# Side-chain swaps in a minibinder for a Helicobacter competence protein

The target is a DNA transformation competence protein from Helicobacter bizzozeronii, possibly a single domain of it. Its site combines helices, strands and a proline-rich loop.

Target sequence: MLLPLKETQHHFVDFANQDKHYAIIQRADESITSNQALVRSLVGTYILNRESINHIDDQIRYESVRLQSSQKVWEVFENLVASKHSIYTNAKMDRDIKVINIALLKDSSAQNIASVQIVAKLFYEGKPTYEKRYHITLSYAFNTPKLDYEPMPKNPTGFEVNAYSIVELSPLKNP

Starting 66-residue minibinder: MNIFELMLKALSAKNEEEFEKIRKKFMKEFYEEFKKKYGEKGAKKWLKYLEILFLSFERFKFKNKQ

Computed backbone of the complex, before any changes:
């Protein structure tokens, strides 16, 4: 099974203290809250399209991922889904994704960062096998055309994921 | 009309039927806007991409909950 695994990384929790300025600016503005809901939906749909495995609609999902990824982020994913030994190429495997939580953060450089927790349920020949939790960190931007004569952009929202990492969380252990 | 404003309206949909009505209206309105900027061929290409994005958006909104 090939998942994008990285060794222990600093979580975007380290950026939460810098959210103080963001939270102060945001707490009295309903339009900013509405924009956060849109951004959360864009992030959520990107993750569902990227991490779900359903061999019926892969073409649609992967095209959406391509249109909303930087070249570097897309190339990593493309190599993963082309891997002969990955779960993505096993016709008997499916994976359902449930997005549990999306936290929108900003660092001191005003970079847009999302911290996301998901549950992934794996099926073999339609029967459940494993359920795992992951923490996803991604950065994003909105790249809209600035000039009337610019080439047609990849997608009309300009939403683009520029960095993506996924780390499996350890199961909780009850005493 | 701003694409984000219309996407926010779709986000307010209470069920898949309301979402579908908003999506179809949304696609029509963007066709006219894109046609002005990129011509008819460009507008049709954008409509195809938007359809993909909205179907994914609908899946997240209505099939990811609980």
């Amino acid at each position: 099974m090939l998942l994008p695994l990285k060794e222990t990384q600093h979580h975007f929790v380290d950026f939460a203290n810098q959210d103080k300025h963001y939270a102060i600016i945001q707490r009295a503005d309903e339009s900013i809250t509405s924009n956060q809901a849109l951004v959360r939906s864009l992030v959520g749909t990107y993750i569902l399209n990227r991490e779900s495995i359903n061999h019926i609609d892969d073409q649609i999902r992967y095209e959406s991922v391509r249109l909303q990824s930087s070249q570097k982020v897309w190339e990593v994913f493309e190599n993963l889904v082309a891997s002969k030994h990955s779960i993505y190429t096993n016709a008997k495997m499916d994976r359902d994704i449930k997005v549990i939580n999306i936290a929108l953060l900003k660092d001191s450089s005003a970079q847009n960062i999302a911290s996301v927790q998901i549950v992934a349920k794996l099926f073999y020949e339609g029967k459940p096998t494993y359920e795992k939790r992951y923490h996803i960190t991604l950065s994003y931007a909105f790249n809209t055309p600035k000039l009337d004569y610019e080439p047609m952009p990849k997608n009309p929202t300009g939403f683009e994921v520029n960095a993506y990492s996924i780390v499996e969380l350890s199961p909780l252990k009850n005493p | 009309m701003n694409i984000f404003e219309l996407m926010l309206k779709a986000l307010s949909a209470k069920n898949e039927e309301e979402f579908e009505k908003i999506r179809k209206k949304f696609m029509k309105e963007f066709y006219e806007e894109f046609k002005k900027k990129y011509g008819e061929k460009g507008a049709k290409k954008w409509l195809k991409y938007l359809e993909i994005l909205f179907l994914s958006f609908e899946r997240f909104k209505f099939k990811n909950k609980q």

All structures and binding effects here are computed, not measured. Each variant makes two swaps in the template, the best binder so far.

## p.Arg59Glu and p.Asn64Leu

How does this variant fare against the template? Far worse, by prediction, with no reliable pose. Binder Asn64 hydrogen-bonds to the target's Val99 backbone, which leucine's side chain cannot do. Arg59 only grazes target Asn49, though its charge reversal may also matter.

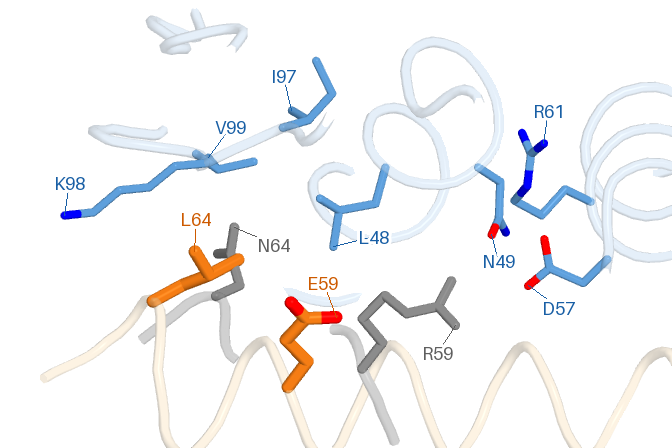
p.Asn64Leu and p.Arg59Glu near target Asn49, Lys98 and Val99, with old side chains gray, new ones orange and target residues blue. These views use one predicted model apiece and draw its polar contacts as dashes; the description keeps to bonds found in a majority of the models.

## p.Ser56Leu and p.Phe60Ile

How would these swaps change the interaction? They are predicted to weaken it greatly, leaving the pose uncertain. Binder Ser56 hydrogen-bonds to target Asn49, while Phe60 spans target Ser41, Gly44, Thr45, Leu48, Val99 and Ile102. Losing either the hydroxyl or the broad ring could be responsible.

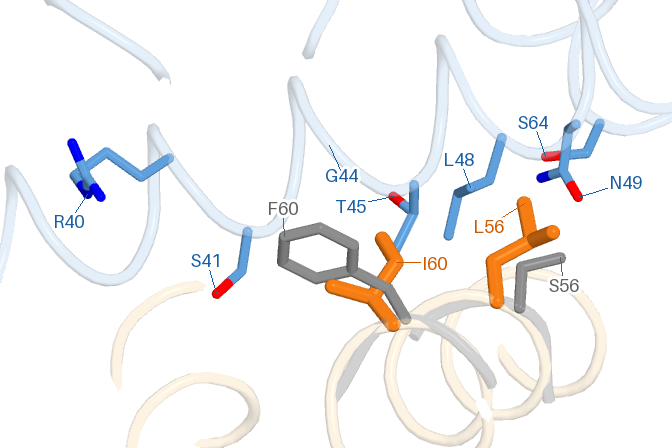
p.Phe60Ile and p.Ser56Leu overlaid on the template's pose, near target Thr45, Leu48 and Asn49.

## p.Ile3Leu and p.Tyr49Asp

Should we worry about this pair? Yes, binding is predicted to worsen, and no dependable pose emerges. Binder Ile3 rests on target Thr157, and Tyr49 on target Leu67. Aspartate puts a charge beside that leucine, probably the harsher change.

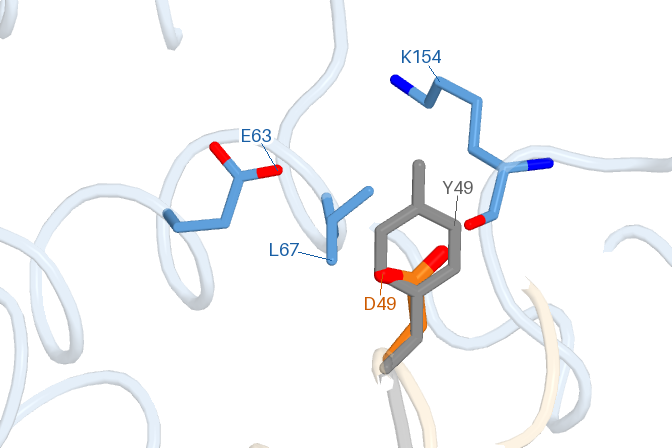
p.Tyr49Asp overlaid on the template's pose, near target Glu63 and Leu67.

## p.Leu8Gly and p.Lys37Ala

Is complex formation favoured or disfavoured? Disfavoured, the model says, without settling on a pose. Glycine removes the side chain touching target Ser34 and may loosen the binder's first helix. Alanine removes a positive charge near target Asp148.

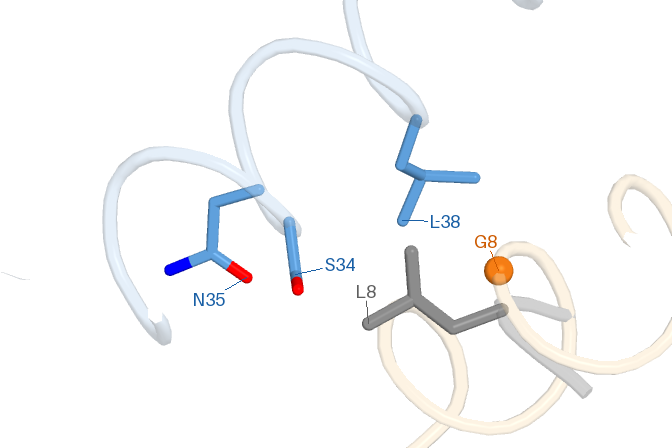
p.Leu8Gly overlaid on the template's pose, near target Ser34 and Leu38.

## p.Gly42Asn and p.Phe60Leu

Do these swaps raise, lower or preserve binding? They roughly preserve it in the prediction, and the template stays. Binder Asn42 leans on target Met152, which glycine only brushed. Leu60 keeps the ring's partners except target Ile102, so an aromatic seems optional here.

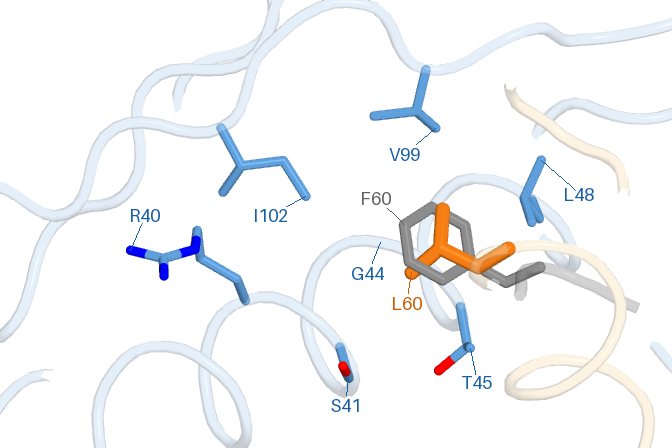
p.Phe60Leu among target Gly44, Leu48, Val99 and Ile102.

## p.Leu11Arg and p.Asn64Phe

How does this variant compare? It is predicted to fare far worse and cannot be placed confidently. Arginine brings a long, charged side chain to where binder Leu11 meets target Ala37. Phenylalanine cannot make Asn64's hydrogen bond to target Val99.

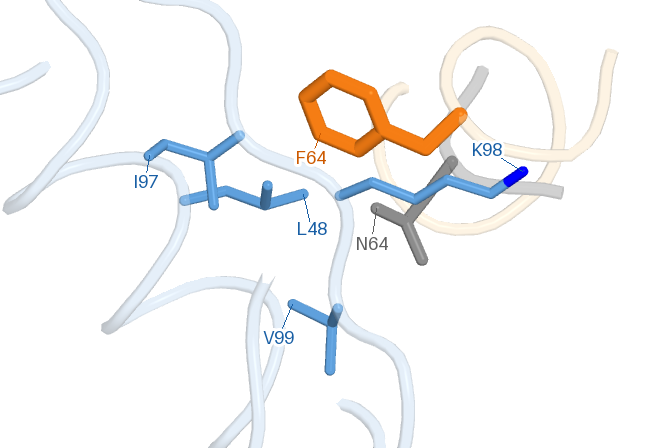
p.Asn64Phe overlaid on the template's pose, near target Lys98 and Val99.

## p.Met7Tyr and p.Tyr49Leu

What would these do to the interaction? Weaken it sharply, the model suggests, with no trustworthy pose. Binder Met7 nestles against target Leu38 and Leu42, where a rigid ring may not fit. Leu49 may cover target Leu67 less well than tyrosine.

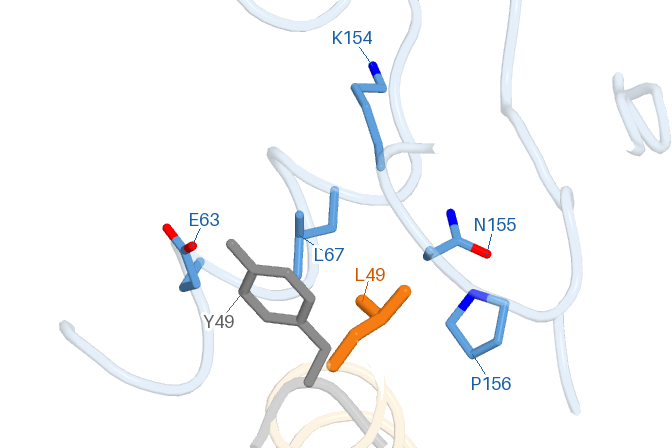
p.Tyr49Leu overlaid on the template's pose, near target Leu67 and Pro156.

## p.Tyr38Phe and p.Phe57Asp

Might this pair wreck binding? Yes, predicted binding is far worse and the pose unresolved. Binder Tyr38, against target Met152 and Pro153, loses only a hydroxyl. The likelier problem is Asp57, a charge replacing the ring that covers target Ser41 and Thr45.

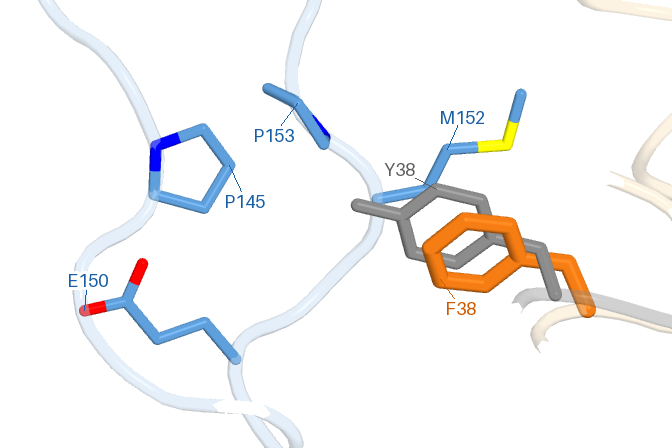
p.Tyr38Phe overlaid on the template's pose, near target Met152 and Pro153.

## p.Leu53Arg and p.Lys65Glu

Do these swaps favour the complex? They strongly disfavour it in the model, which finds no convincing pose. Contacts explain little: binder Leu53 just skims target Ser64 and Gln68, and Lys65 has no steady partner. Arginine may be hard to bury at the interface.

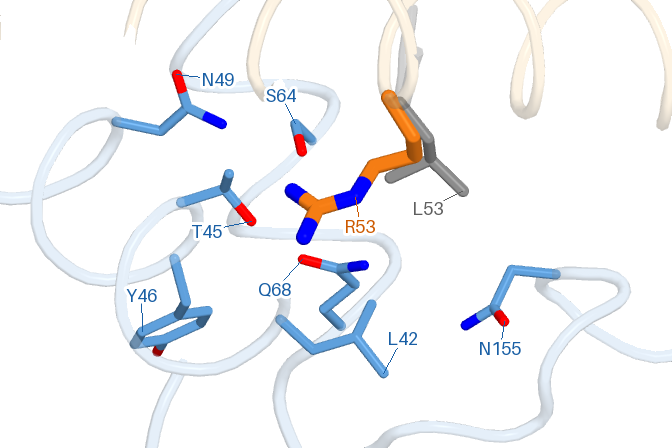
p.Leu53Arg overlaid on the template's pose, near target Leu42, Ser64 and Gln68.

## p.Phe4Leu and p.Tyr49Phe

Does binding rise, fall or hold? It is predicted to rise greatly, and this variant becomes the template.

Binder Leu4 keeps target Leu38, Phe142 and Thr157 and adds Ile32. Where Tyr49 met only target Leu67, Phe49 also reaches Ser64, Gln68, Asn155 and Pro156. Shedding the hydroxyl may let the ring settle between the target's helix and loop, although the two swaps' shares cannot be separated.

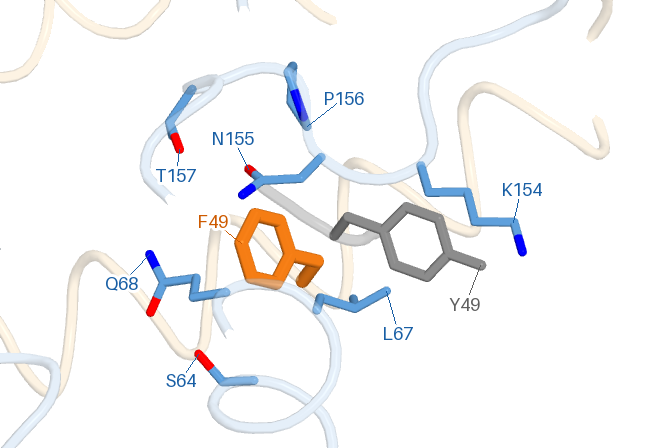
p.Tyr49Phe among target Ser64, Leu67, Gln68, Asn155 and Pro156.

## p.Phe57Met and p.Lys65Asn

How does this variant fare against the new template? Better, by prediction, so both swaps carry forward. Binder position 57 moves from target Ser41 to Thr45, and binder Met7 picks up target Leu38 and Thr157. Asn65 drops lysine's faint contact with target Lys98. Flexible methionine may pack more easily, or removing a like charge may help.

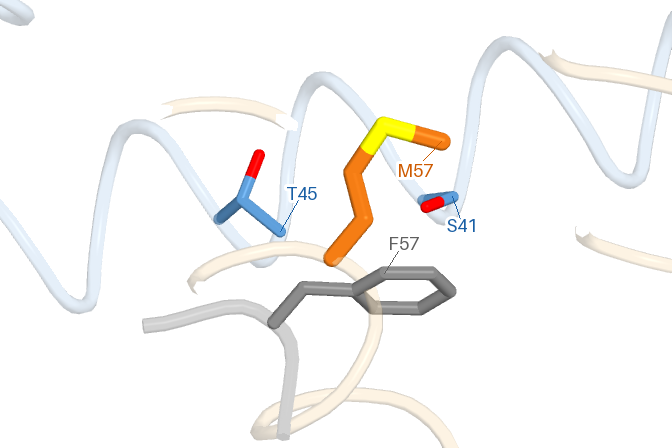
p.Phe57Met beside target Ser41 and Thr45.

## p.Asn2Ser and p.Met7Phe

How would the interaction respond? It is predicted to weaken greatly, and the pose shifts. Binder Phe7 keeps target Leu38 but trades Thr157 for Phe15, while binder Leu4 loses target Leu38 and Phe142. The ring may be prying the first helix away. Ser2 gives up only a slight touch on target Gln26.

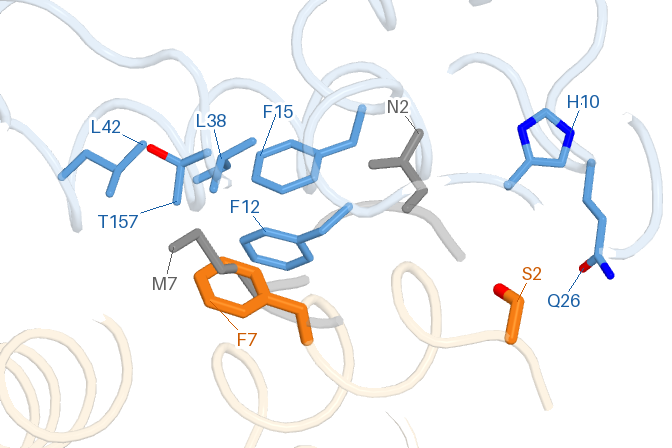
p.Met7Phe and p.Asn2Ser near target Phe15, Gln26, Leu38 and Thr157.

## p.Met7Ile and p.Leu11Met

Is this pair cause for concern? Yes, binding is expected to worsen. Binder Ile7 no longer reaches target Thr157, and Met11 keeps target Ser41 but loses Leu38, as does binder Leu4. Both swaps stay hydrophobic, so shape probably matters here.

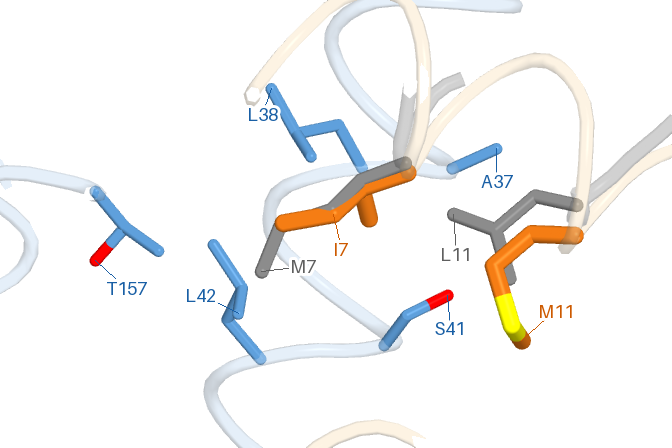
p.Met7Ile and p.Leu11Met near target Leu38, Ser41 and Thr157.

## p.Phe34Tyr and p.Phe60Met

Is the complex favoured or disfavoured here? Disfavoured, according to the prediction. Binder Tyr34 gains a contact with target Pro156, but Met60 loses target Ser41, Thr45 and Ile102. Slender methionine seems to fill this patch less fully than phenylalanine or leucine.

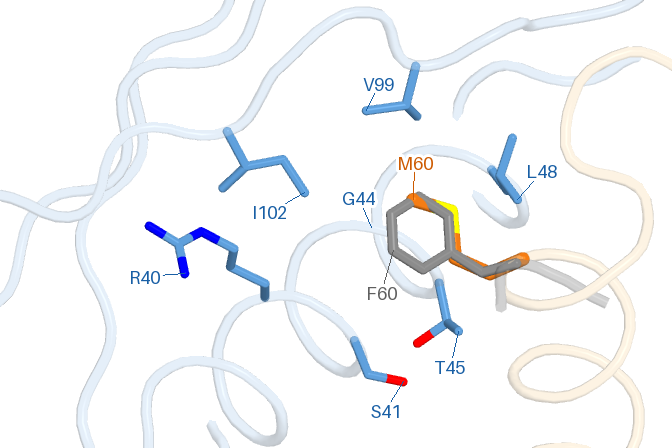
p.Phe60Met among target Ser41, Thr45, Leu48 and Ile102.

## p.Trp46Met and p.Ser56Phe

Is binding raised, lowered or preserved? Predicted binding drops steeply, with no credible pose. Binder Trp46 lies on target Met152, Pro153 and Pro156 and hydrogen-bonds to the Pro153 backbone. Methionine offers neither its flat face nor its NH, and Phe56 forfeits serine's bond to target Asn49.

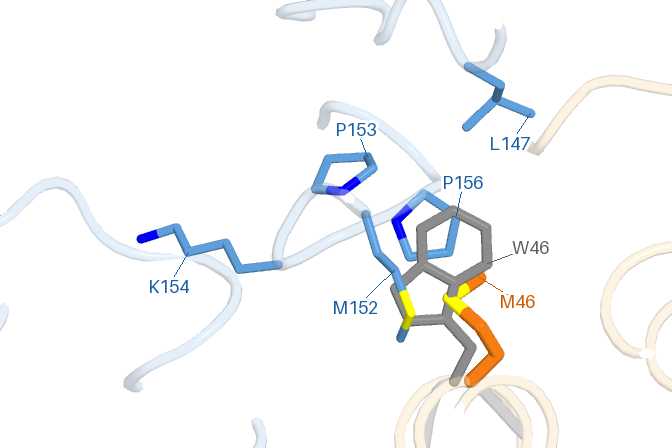
p.Trp46Met overlaid on the template's pose, near target Met152, Pro153 and Pro156.

## p.Tyr38Trp and p.Gly42Asn

How does this variant measure up? About equally in the model, so the template stays. Binder Trp38 rests on target Met152 as tyrosine did, and Asn42 again adds contact there. Extra bulk on this methionine seems to buy little.

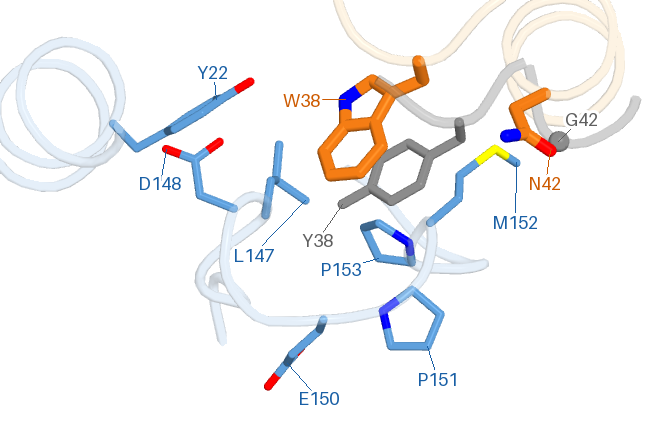
p.Tyr38Trp and p.Gly42Asn near target Met152 and Pro153.

## p.Leu11Ile and p.Lys37Arg

How would these swaps affect the interaction? They are predicted to leave it much the same, and neither is kept. Binder Ile11 retains target Leu38 and Ser41, and Arg37 preserves lysine's salt bridge with target Asp148. Both positions appear to accept a close relative.

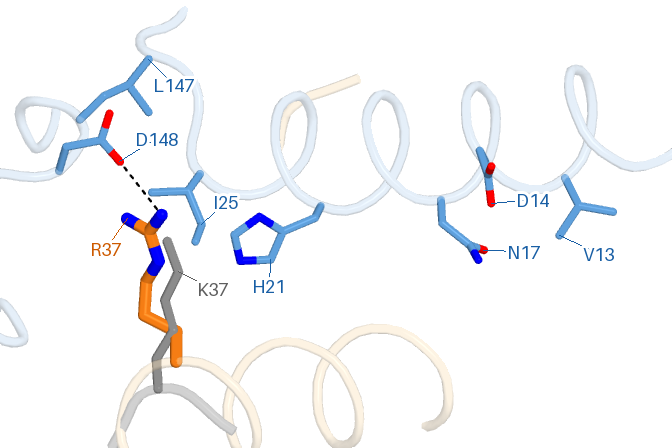
p.Lys37Arg near target Leu147 and Asp148.

## What this target wants

The best design carries p.Phe4Leu, p.Tyr49Phe, p.Phe57Met and p.Lys65Asn. It is predicted to bind far better than the start, with a confidently modelled interface.

Final sequence: MNILELMLKALSAKNEEEFEKIRKKFMKEFYEEFKKKYGEKGAKKWLKFLEILFLSMERFKFKNNQ

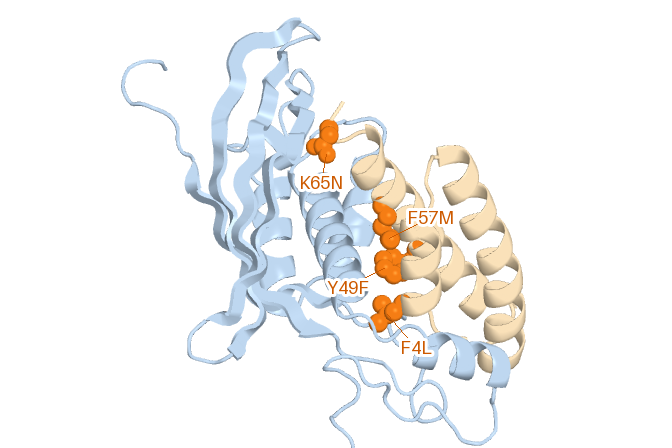
The final complex, with the target pale blue, the binder pale orange and changed side chains as orange spheres.

Paired swaps make single-position advice an inference. Around target Leu38, the predictions favour nonaromatic hydrophobes on the binder's first helix: leucine at 4, methionine at 7, and leucine or isoleucine at 11.

On the binder's third helix, they favour Trp46 against the target's proline-rich loop, Phe49 between that loop and target Leu67, and Met57 on target Thr45. Position 60 suits phenylalanine, or perhaps leucine, over target Leu48 and Val99.

The favoured polar anchors are binder Ser56 with target Asn49, binder Asn64 with the target's Val99 backbone, and a positive charge at binder position 37 facing target Asp148.

The predictions argue against charges at binder positions 11, 49, 53 and 57, rings at 7, and hydrophobic replacements for Ser56 or Asn64.